# A nanobody against a Paramecium ubiquitin-like domain

The surface this nanobody covers is a patch of strands and adjoining loops on a ubiquitin-like domain-containing protein from Paramecium. All structures and outcomes here come from computer prediction, with no experiment to confirm them.

Target: MNQRFKCCTNESIQDRFTIIVENHENDRDYIEVTLNEKIFDVKKRIFNQQINPAKSQLYFKRTKLQNDQTIKDCQLKQDSMVYIIYGDNISE

Starting nanobody: QVQLVESGGGLVQPGRSLRLSCAASGYTFSPLIMAWYRQAPGKQRELVASIFIDGVSYYADSVKGRFTISRDNGKNTVYLQMNSLKPEDTAVYYCNVKSDNYWGQGTQVTVSS

Computed backbone of the complex, before any changes:
């Protein structure tokens, strides 16, 4: 049996999954993520790379997600609903 | 059961101000996102402003600099301070809790000489 090549076969381990990101205008994006990915790097891919990670905020459940956290640290999983706010029309 | 009640609408002259309030009941915890939408006759409902539980807010271009959204998490109430009102702001204003898709009944704002 091919141990290393097949360790990601079918039923064993799935380290990639999709989260749902919704913005302030009710638009949704579906983002494939991995457990060890940083939130900062995920932000770079949201809405076809149109998000400035330094000028955006992500929220899951009731918690702001920090740029230096991983997907695993945030306890995100398949179909987790995440909210994003971004752009020049944001007030602190 | 959740209820959203808007108040503070009325008829005002251009350049004047109004403050809208929306009290939310039926929540154990403050909602993550509350928003104001508006719908003018013959037009689709549009987002005016939204505010997250931590106070981070978004504004439509047409109202930025004139309108201010705020919330009181202790009262589960969201406010919209509308300054420098224009005839184009005439609409029914609706309060919304985004994550649960609950809506109020709306409050009419009319800006006319």
């Amino acid at each position: 049996m091919n141990q290393r090549f097949k360790c990601c076969t079918n039923e064993s381990i799935q380290d990639r999954f999709t989260i749902i990101v919704e913005n302030h205008e009710n638009d949704r994006d579906y983002i494939e993520v991995t457990l060890n990915e940083k939130i900062f790097d995920v932000k770079k891919r949201i809405f076809n790379q149109q998000i400035n990670p330094a000028k955006s905020q992500l929220y899951f459940k009731r918690t702001k997600l920090q740029n230096d956290q991983t997907i695993k640290d945030c306890q995100l999983k398949q179909d987790s609903m995440v909210y994003i706010i971004y752009g020049d029309n944001i007030s602190e | 059961q959740v209820q959203l009640v808007e108040s503070g609408g009325g008829l005002v002259q251009p350049g004047r101000s109004l403050r809208l309030s929306c009290a939310a009941s039926g929540y154990t915890f403050s909602p993550l996102i509350m928003a104001w939408y508006r719908q003018a006759p013959g037009k689709q409902r549009e987002l005016v402003a939204s505010i997250f539980i931590d106070g981070v807010s978004y504004y439509a271009d047409s109202v930025k600099g004139r309108f201010t959204i705020s919330r009181d998490n202790g009262k589960n109430t969201v406010y919209l301070q509308m300054n420098s009102l224009k005839p184009e702001d005439t609409a029914v204003y609706y309060c919304n809790v985004k994550s649960d898709n609950y809506w109020g009944q709306g409050t009419q704002v009319t800006v006319s000489s």

Numbering runs sequentially along each chain. Mutations are always in the binder, and each variant is built on and compared with the working design, the best so far.

## The aromatic patch and its rim

Q: Binder L32 rests on target Y59 and Y83, and binder Y58 on target H24, I85 and N89. Do L to F at position 32 and Y to W at position 58 give a stronger predicted partner?

A: No, an equivalent one. F32 also reaches target R62, but W58 leaves target N89 and the backbone pairing with N89 goes, perhaps cancelling the gain.

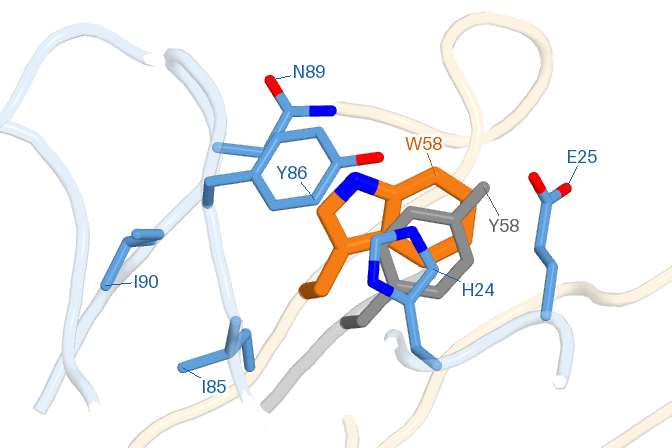
Y to W at position 58 near target H24, I85 and N89, with the old side chain gray, the new orange and the target blue. Throughout, dashed lines are the polar contacts of just the one model drawn; only those that persist from model to model count as bonds in the text.

Q: Binder F29 touches target R62, F52 covers target Y59, Y83 and I85, binder Y59 bonds to target N89, and S99 grazes target Y83. What is expected from F to I at position 29, F to Y at 52, Y to F at 59 and S to A at 99?

A: Probably unchanged binding. I29 loses contact, Y52 leaves target Y83 and F59 loses its bonds. New CDR1 contacts with target R62 may compensate.

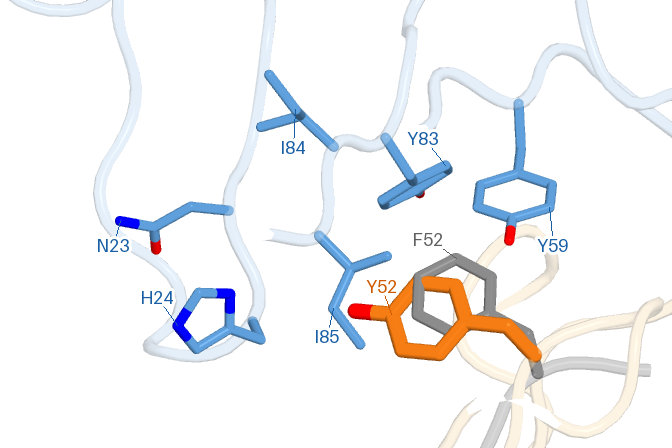
F to Y at position 52 near target Y59, Y83 and I85.

Q: Binder S30 and S57 bond through their backbones to target R62 and S91, Y58 lies on target H24, I85 and N89, and S99 grazes target Y83. True or false: S to G at position 30, S to L at 57, Y to S at 58 and S to K at 99 leave predicted binding about equal?

A: False; it is far worse, with no reliable placement. Removing the ring at 58 plausibly costs packing, though any of these mutations could contribute.

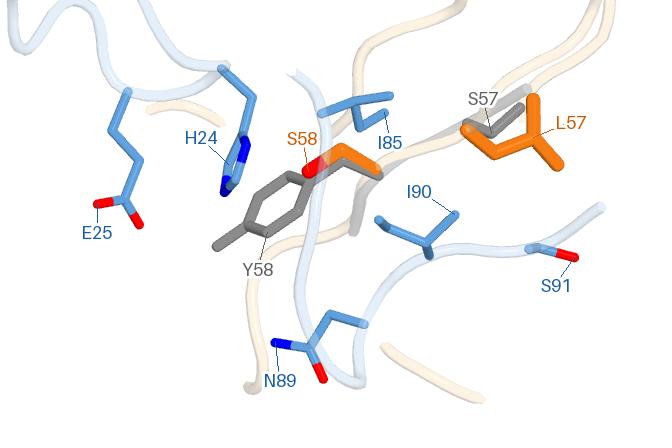
Y to S at position 58 and S to L at 57, overlaid on the earlier pose near target H24, I85 and S91.

Q: Binder D54 hydrogen-bonds to target Y59 and forms a salt bridge with target K64, while binder Y59 contacts target N89 and S91. Do D to S at position 54 and Y to T at 59 strengthen predicted binding?

A: No, they weaken it greatly, leaving the binding mode uncertain. Uncharged serine cannot keep the salt bridge, one possible cause.

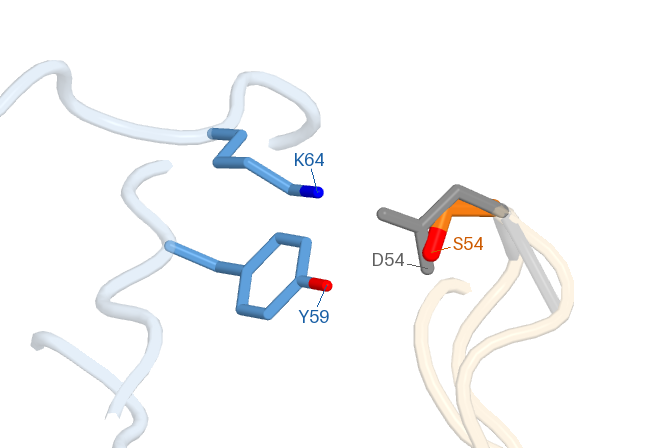
D to S at position 54, overlaid on the earlier pose near target Y59 and K64.

Q: Binder P31 brushes target R62, I33 and F52 share target Y83, and binder Y59 bonds to target N89. What is expected from P to D at position 31, I to E at 33, F to S at 52 and Y to K at 59?

A: Probably much diminished binding, without a dependable pose. Polar groups at 33 and 52 likely suit this hydrophobic patch poorly.

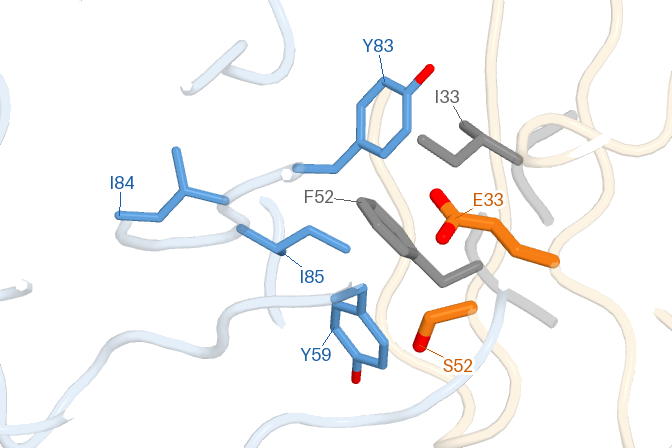
F to S at position 52 and I to E at 33 near target Y59, Y83 and I85.

## The charged edges

Q: Binder F29 leans on target R62, and binder Y59 bonds to target N89 and touches S91. True or false: F to E at position 29 and Y to R at 59 leave predicted binding about equal?

A: False; it improves, and this becomes the working design. E29 forms a salt bridge with target R62, while R59 keeps the backbone bonds to target N89. Binder V56 and S57 gain contacts with target E92 and S91. Charge pairing may help, but neither mutation is tested alone.

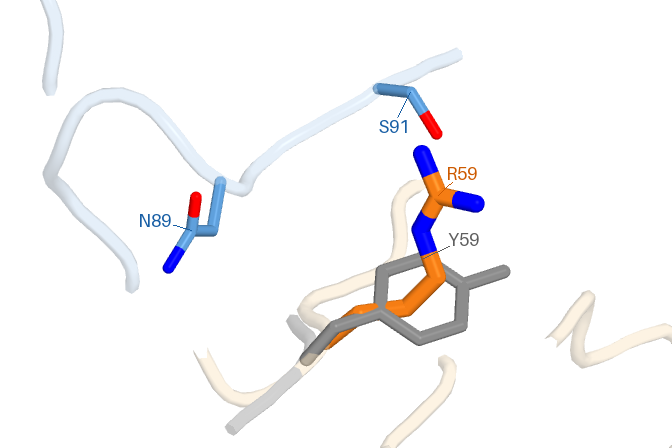
Y to R at position 59 near target N89 and S91.

Q: Binder G55 skims target S91 and E92, while K98 pairs with target E22, bonds to N23 and N26, and lies against Y83. Do G to A at position 55 and K to R at 98 give a stronger predicted partner?

A: No, a weaker one. R98 turns toward target H24, keeping N26 but losing E22 and Y83. Arginine's broad tip may fit less well here.

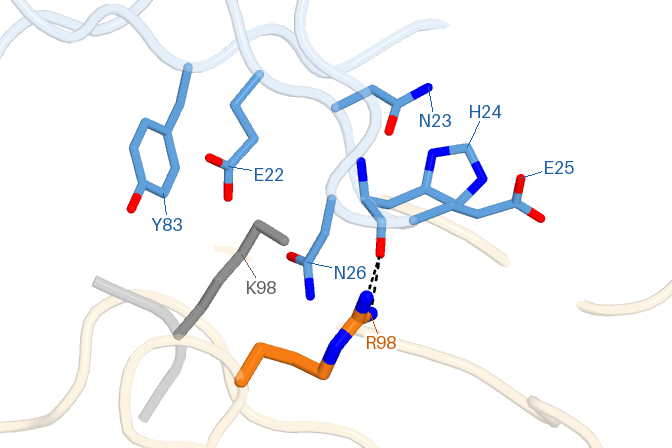
K to R at position 98 near target E22, H24 and N26.

Q: Binder E29 pairs with target R62, L32 lies on target Y59 and Y83, S50 grazes target H24, and D54 holds target Y59 and K64. What is expected from E to D at position 29, L to R at 32, S to D at 50 and D to Q at 54?

A: Probably a steep drop in binding, with no trustworthy pose. Putting a positive charge near target R62 and removing the acid beside target K64 could both hurt.

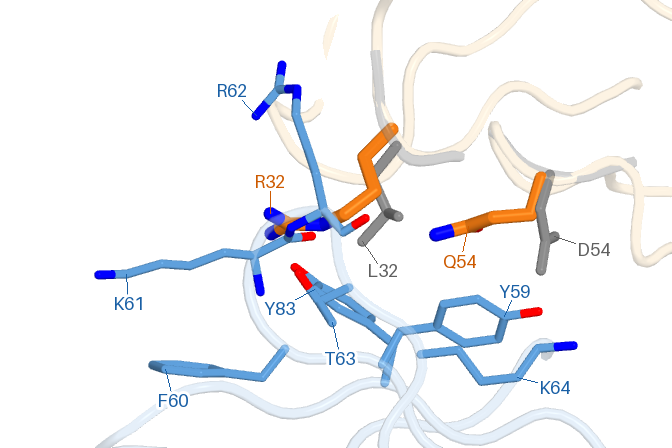
L to R at position 32 and D to Q at 54, overlaid on the earlier pose near target Y59, R62 and K64.

Q: Binder L32 and D54 share target Y59, D54 pairs with target K64, V56 touches target I85 and E92, and R59 bonds to target N89. True or false: L to N at position 32, D to Y at 54, V to L at 56 and R to L at 59 leave predicted binding about equal?

A: False; it is far worse, and no convincing complex emerges. Losing the acid at 54 and the hydrophobic group at 32 are plausible causes.

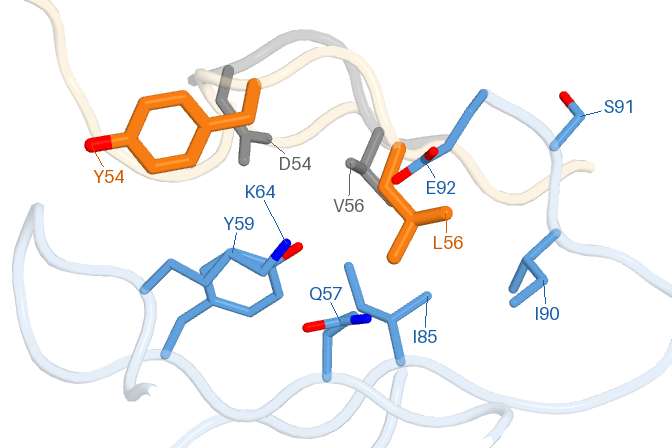
V to L at position 56 and D to Y at 54 near target Y59, K64 and I85.

## CDR2 and its neighbours

Q: Binder I53 only brushes target R62, and S99 sits against target Y83. Do I to V at position 53 and S to G at 99 strengthen predicted binding?

A: No, they weaken it. G99 hardly reaches target Y83, and bonds to target D88 and N89 disappear elsewhere. Local contacts do not explain those distant losses.

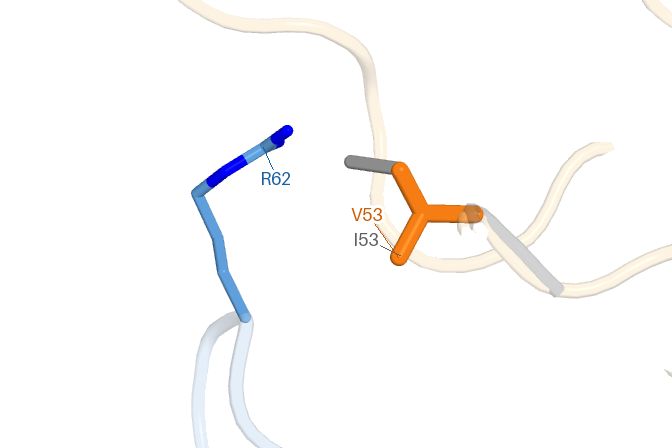
I to V at position 53 near target R62.

Q: Binder S30 bonds to target R62, L32 lies on target Y59 and Y83, S50 grazes target H24, and Y58 covers target H24, I85 and N89. What is expected from S to T at position 30, L to F at 32, S to T at 50 and Y to W at 58?

A: Probably improved binding, so all four are carried forward. T30 keeps its bond, F32 adds target R62, T50 presses on target H24, and W58 hydrogen-bonds to H24. F32 and W58 made no net difference earlier, so the gain may depend on the threonines or on E29 and R59.

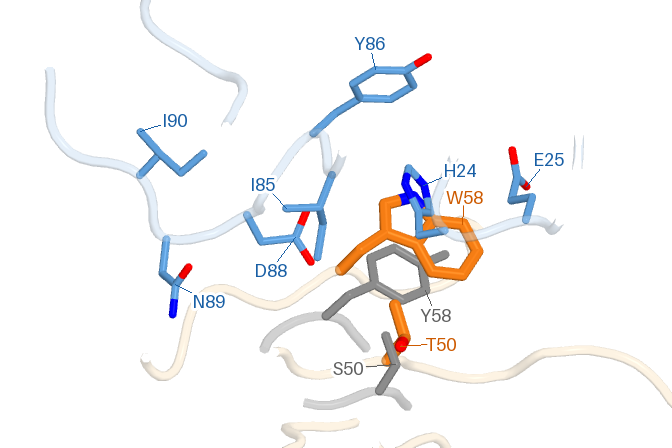
Y to W at position 58 and S to T at 50 near target H24 and I85.

Q: Binder F32 spans target Y59, R62 and Y83, and K98 contacts target E22, N26 and Y83. True or false: F to E at position 32 and K to R at 98 leave predicted binding about equal?

A: False; it is far worse. E32 bonds to the backbone of target R62 but leaves target Y59. R98 keeps target E22 this time, yet again loses Y83. The new hydrogen bonds apparently cannot replace the lost packing.

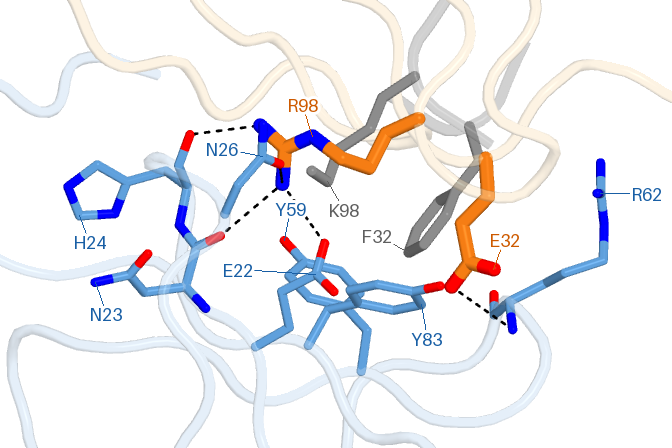
K to R at position 98 and F to E at 32 near target E22, Y59, R62 and Y83.

Q: Binder D54 holds target Y59 and K64, and V56 rests on target I85. Do D to E at position 54 and V to Y at 56 give a stronger predicted partner?

A: No, a much weaker one. E54 still bonds to target Y59 but loses the salt bridge, suggesting that length matters alongside charge. Y56 reaches target Q57 and may crowd binder W58, which leaves target I85.

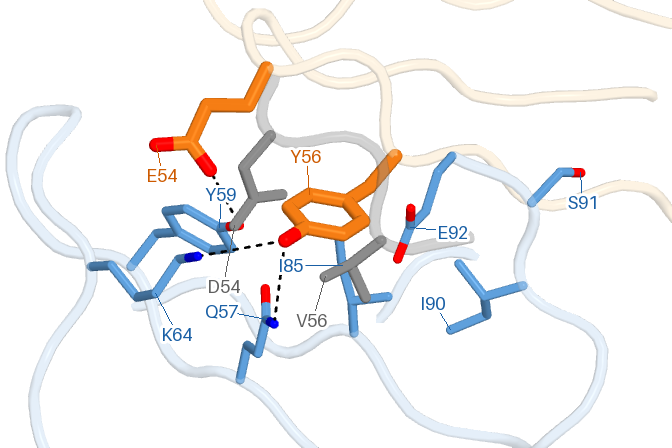
V to Y at position 56 and D to E at 54 near target Q57, Y59 and K64.

Q: Binder T50 touches target H24, while G55 has no lasting contact. What is expected from T to Q at position 50 and G to N at 55?

A: Probably unchanged binding. Q50 still meets target H24 and N55 merely skims target E92, so little seems gained or lost.

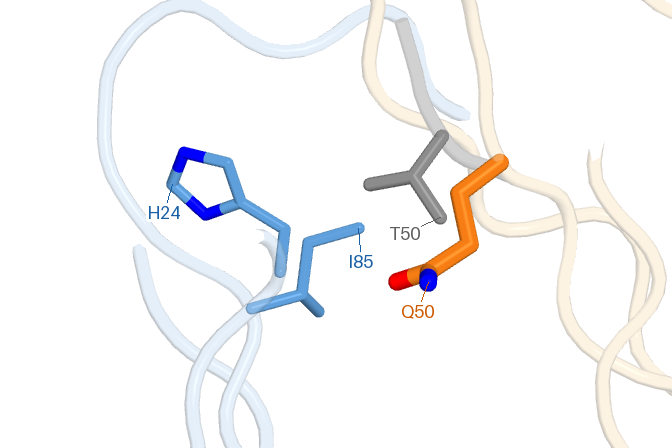
T to Q at position 50 near target H24 and I85.

Q: Binder D54 grips target Y59 and K64, and W58 bonds to target H24 and covers I85. True or false: D to I at position 54 and W to Y at 58 leave predicted binding about equal?

A: False; it is far worse, and the binder shifts. I54 touches target Y59 without polar bonds, while Y58 bonds to the backbone of target Y86. Earlier working designs tolerate Y58, so position 54 is the likelier cause.

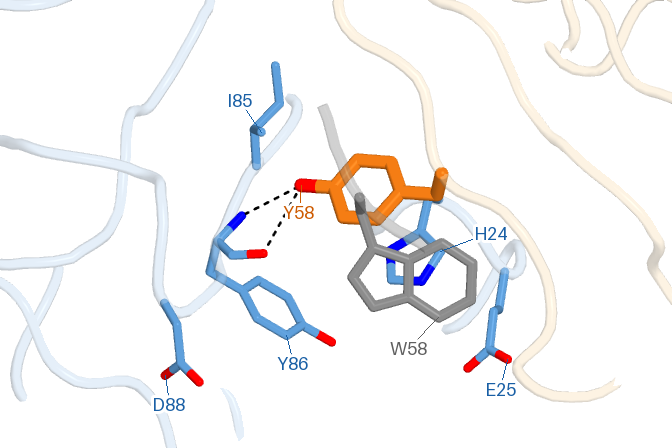
W to Y at position 58 near target H24, I85 and Y86.

## Across the binding loops

Q: Binder T30 bonds to target R62, I33 touches target Y83, I53 brushes target R62, and K98 contacts target E22, N26 and Y83. Do T to D at position 30, I to F at 33, I to L at 53 and K to L at 98 strengthen predicted binding?

A: No, they weaken it sharply. D30, F33 and L53 keep their partners, but L98 makes no stable contact and binder D54 loses its salt bridge. The missing charge pairs probably matter.

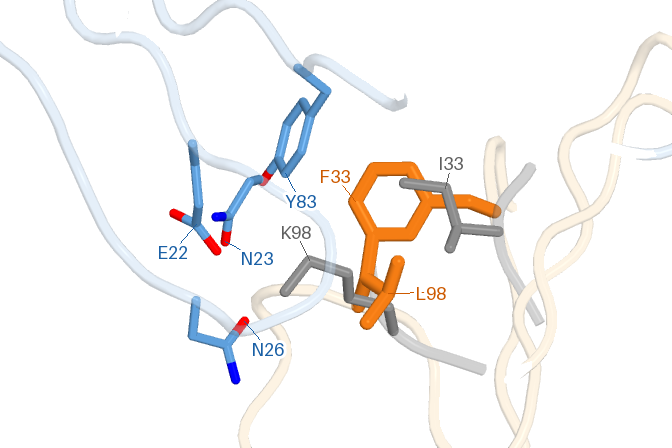
K to L at position 98 and I to F at 33 near target E22, N26 and Y83.

Q: Binder E29 pairs with target R62, which P31 and I53 brush, and D54 holds target Y59 and K64. What is expected from E to V at position 29, P to R at 31, I to N at 53 and D to E at 54?

A: Probably greatly diminished binding, with no credible placement. R31 may repel target R62, and E54 may again miss target K64.

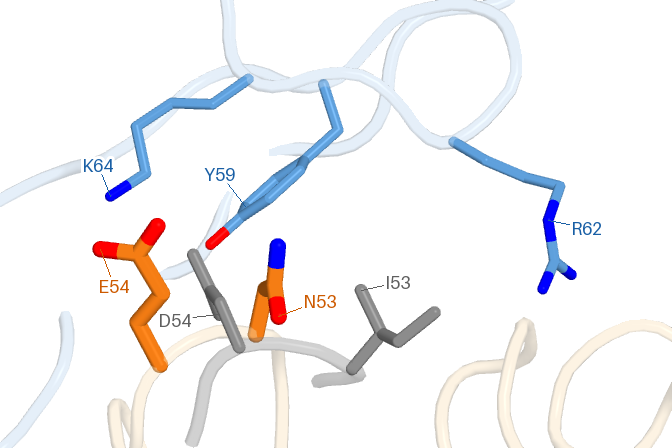
D to E at position 54 and I to N at 53, overlaid on the earlier pose near target Y59, R62 and K64.

Q: Binder G55 has no regular partner, and S57 skims target I85 and N89. True or false: G to S at position 55 and S to P at 57 leave predicted binding about equal?

A: False; it is far worse, though contacts change too little to explain why. Proline restricts the backbone and lacks an amide hydrogen, which could disturb CDR2.

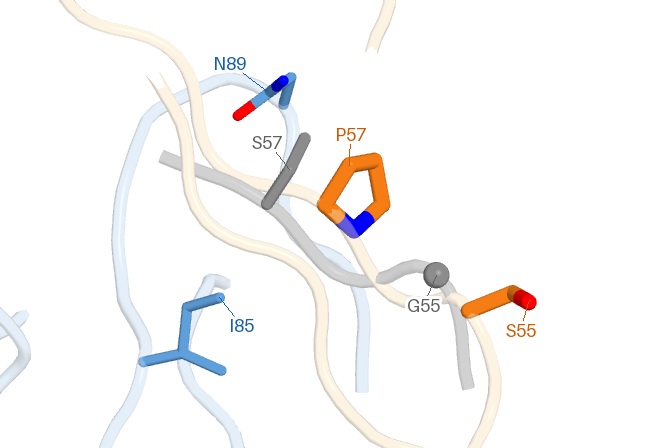
S to P at position 57 and G to S at 55 near target I85 and N89.

Q: Binder F52 covers target Y59, Y83 and I85, while R59 now lacks a persistent contact. Do F to I at position 52 and R to K at 59 give a stronger predicted partner?

A: Yes, and both are kept. I52 retains target Y59 and I85, K59 bonds through its backbone to target N89, and binder W58 reaches target I90. The smaller hydrophobic residue may let CDR2 settle closer, though the credit cannot be divided.

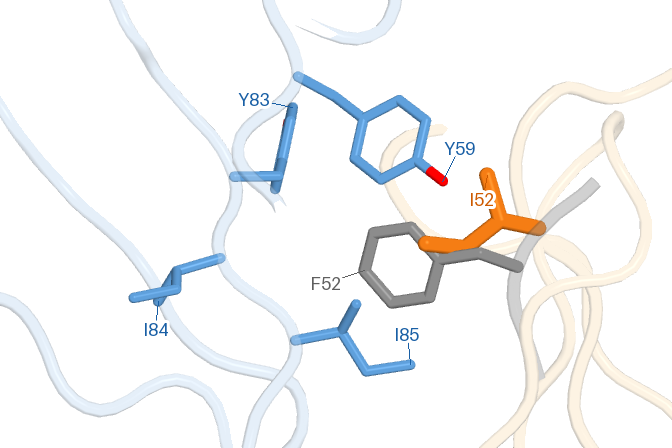
F to I at position 52 near target Y59, Y83 and I85.

## What the target wants

That last variant is the best overall, carrying E29, T30, F32, T50, I52, W58 and K59. It is predicted to bind far better than the start, with moderate confidence in the modelled interface.

Final nanobody: QVQLVESGGGLVQPGRSLRLSCAASGYTETPFIMAWYRQAPGKQRELVATIIIDGVSWKADSVKGRFTISRDNGKNTVYLQMNSLKPEDTAVYYCNVKSDNYWGQGTQVTVSS

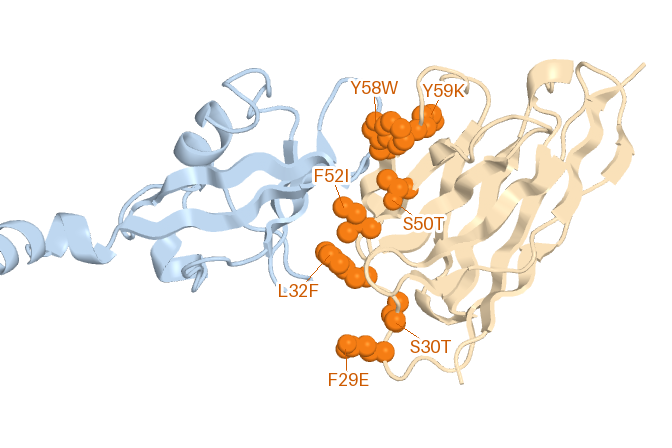
The final complex, with the target pale blue, the binder pale orange and side chains that differ from the start as orange spheres.

The predictions favor hydrophobic side chains at binder positions 32, 33, 52 and 56 over target Y59, Y83 and I85, and an aromatic ring at 58 against target H24 and I85. Around these, they favor a short acid, D54, for target Y59 and K64, and K98 for target E22 and N26. Every variant replacing either fares worse, although neither is changed alone.

Binder positions 30, 57 and 59 bond through their backbones to target R62, S91 and N89, and 59 accepts varied side chains. Binder framework residues also contribute, with L47 on target H24, and D61 and K64 on target N89.

The predictions argue against polar or charged groups at binder positions 32 and 33, serine at 52 or 58, proline at 57, and assuming that a like-charged substitute will do at 54 or 98.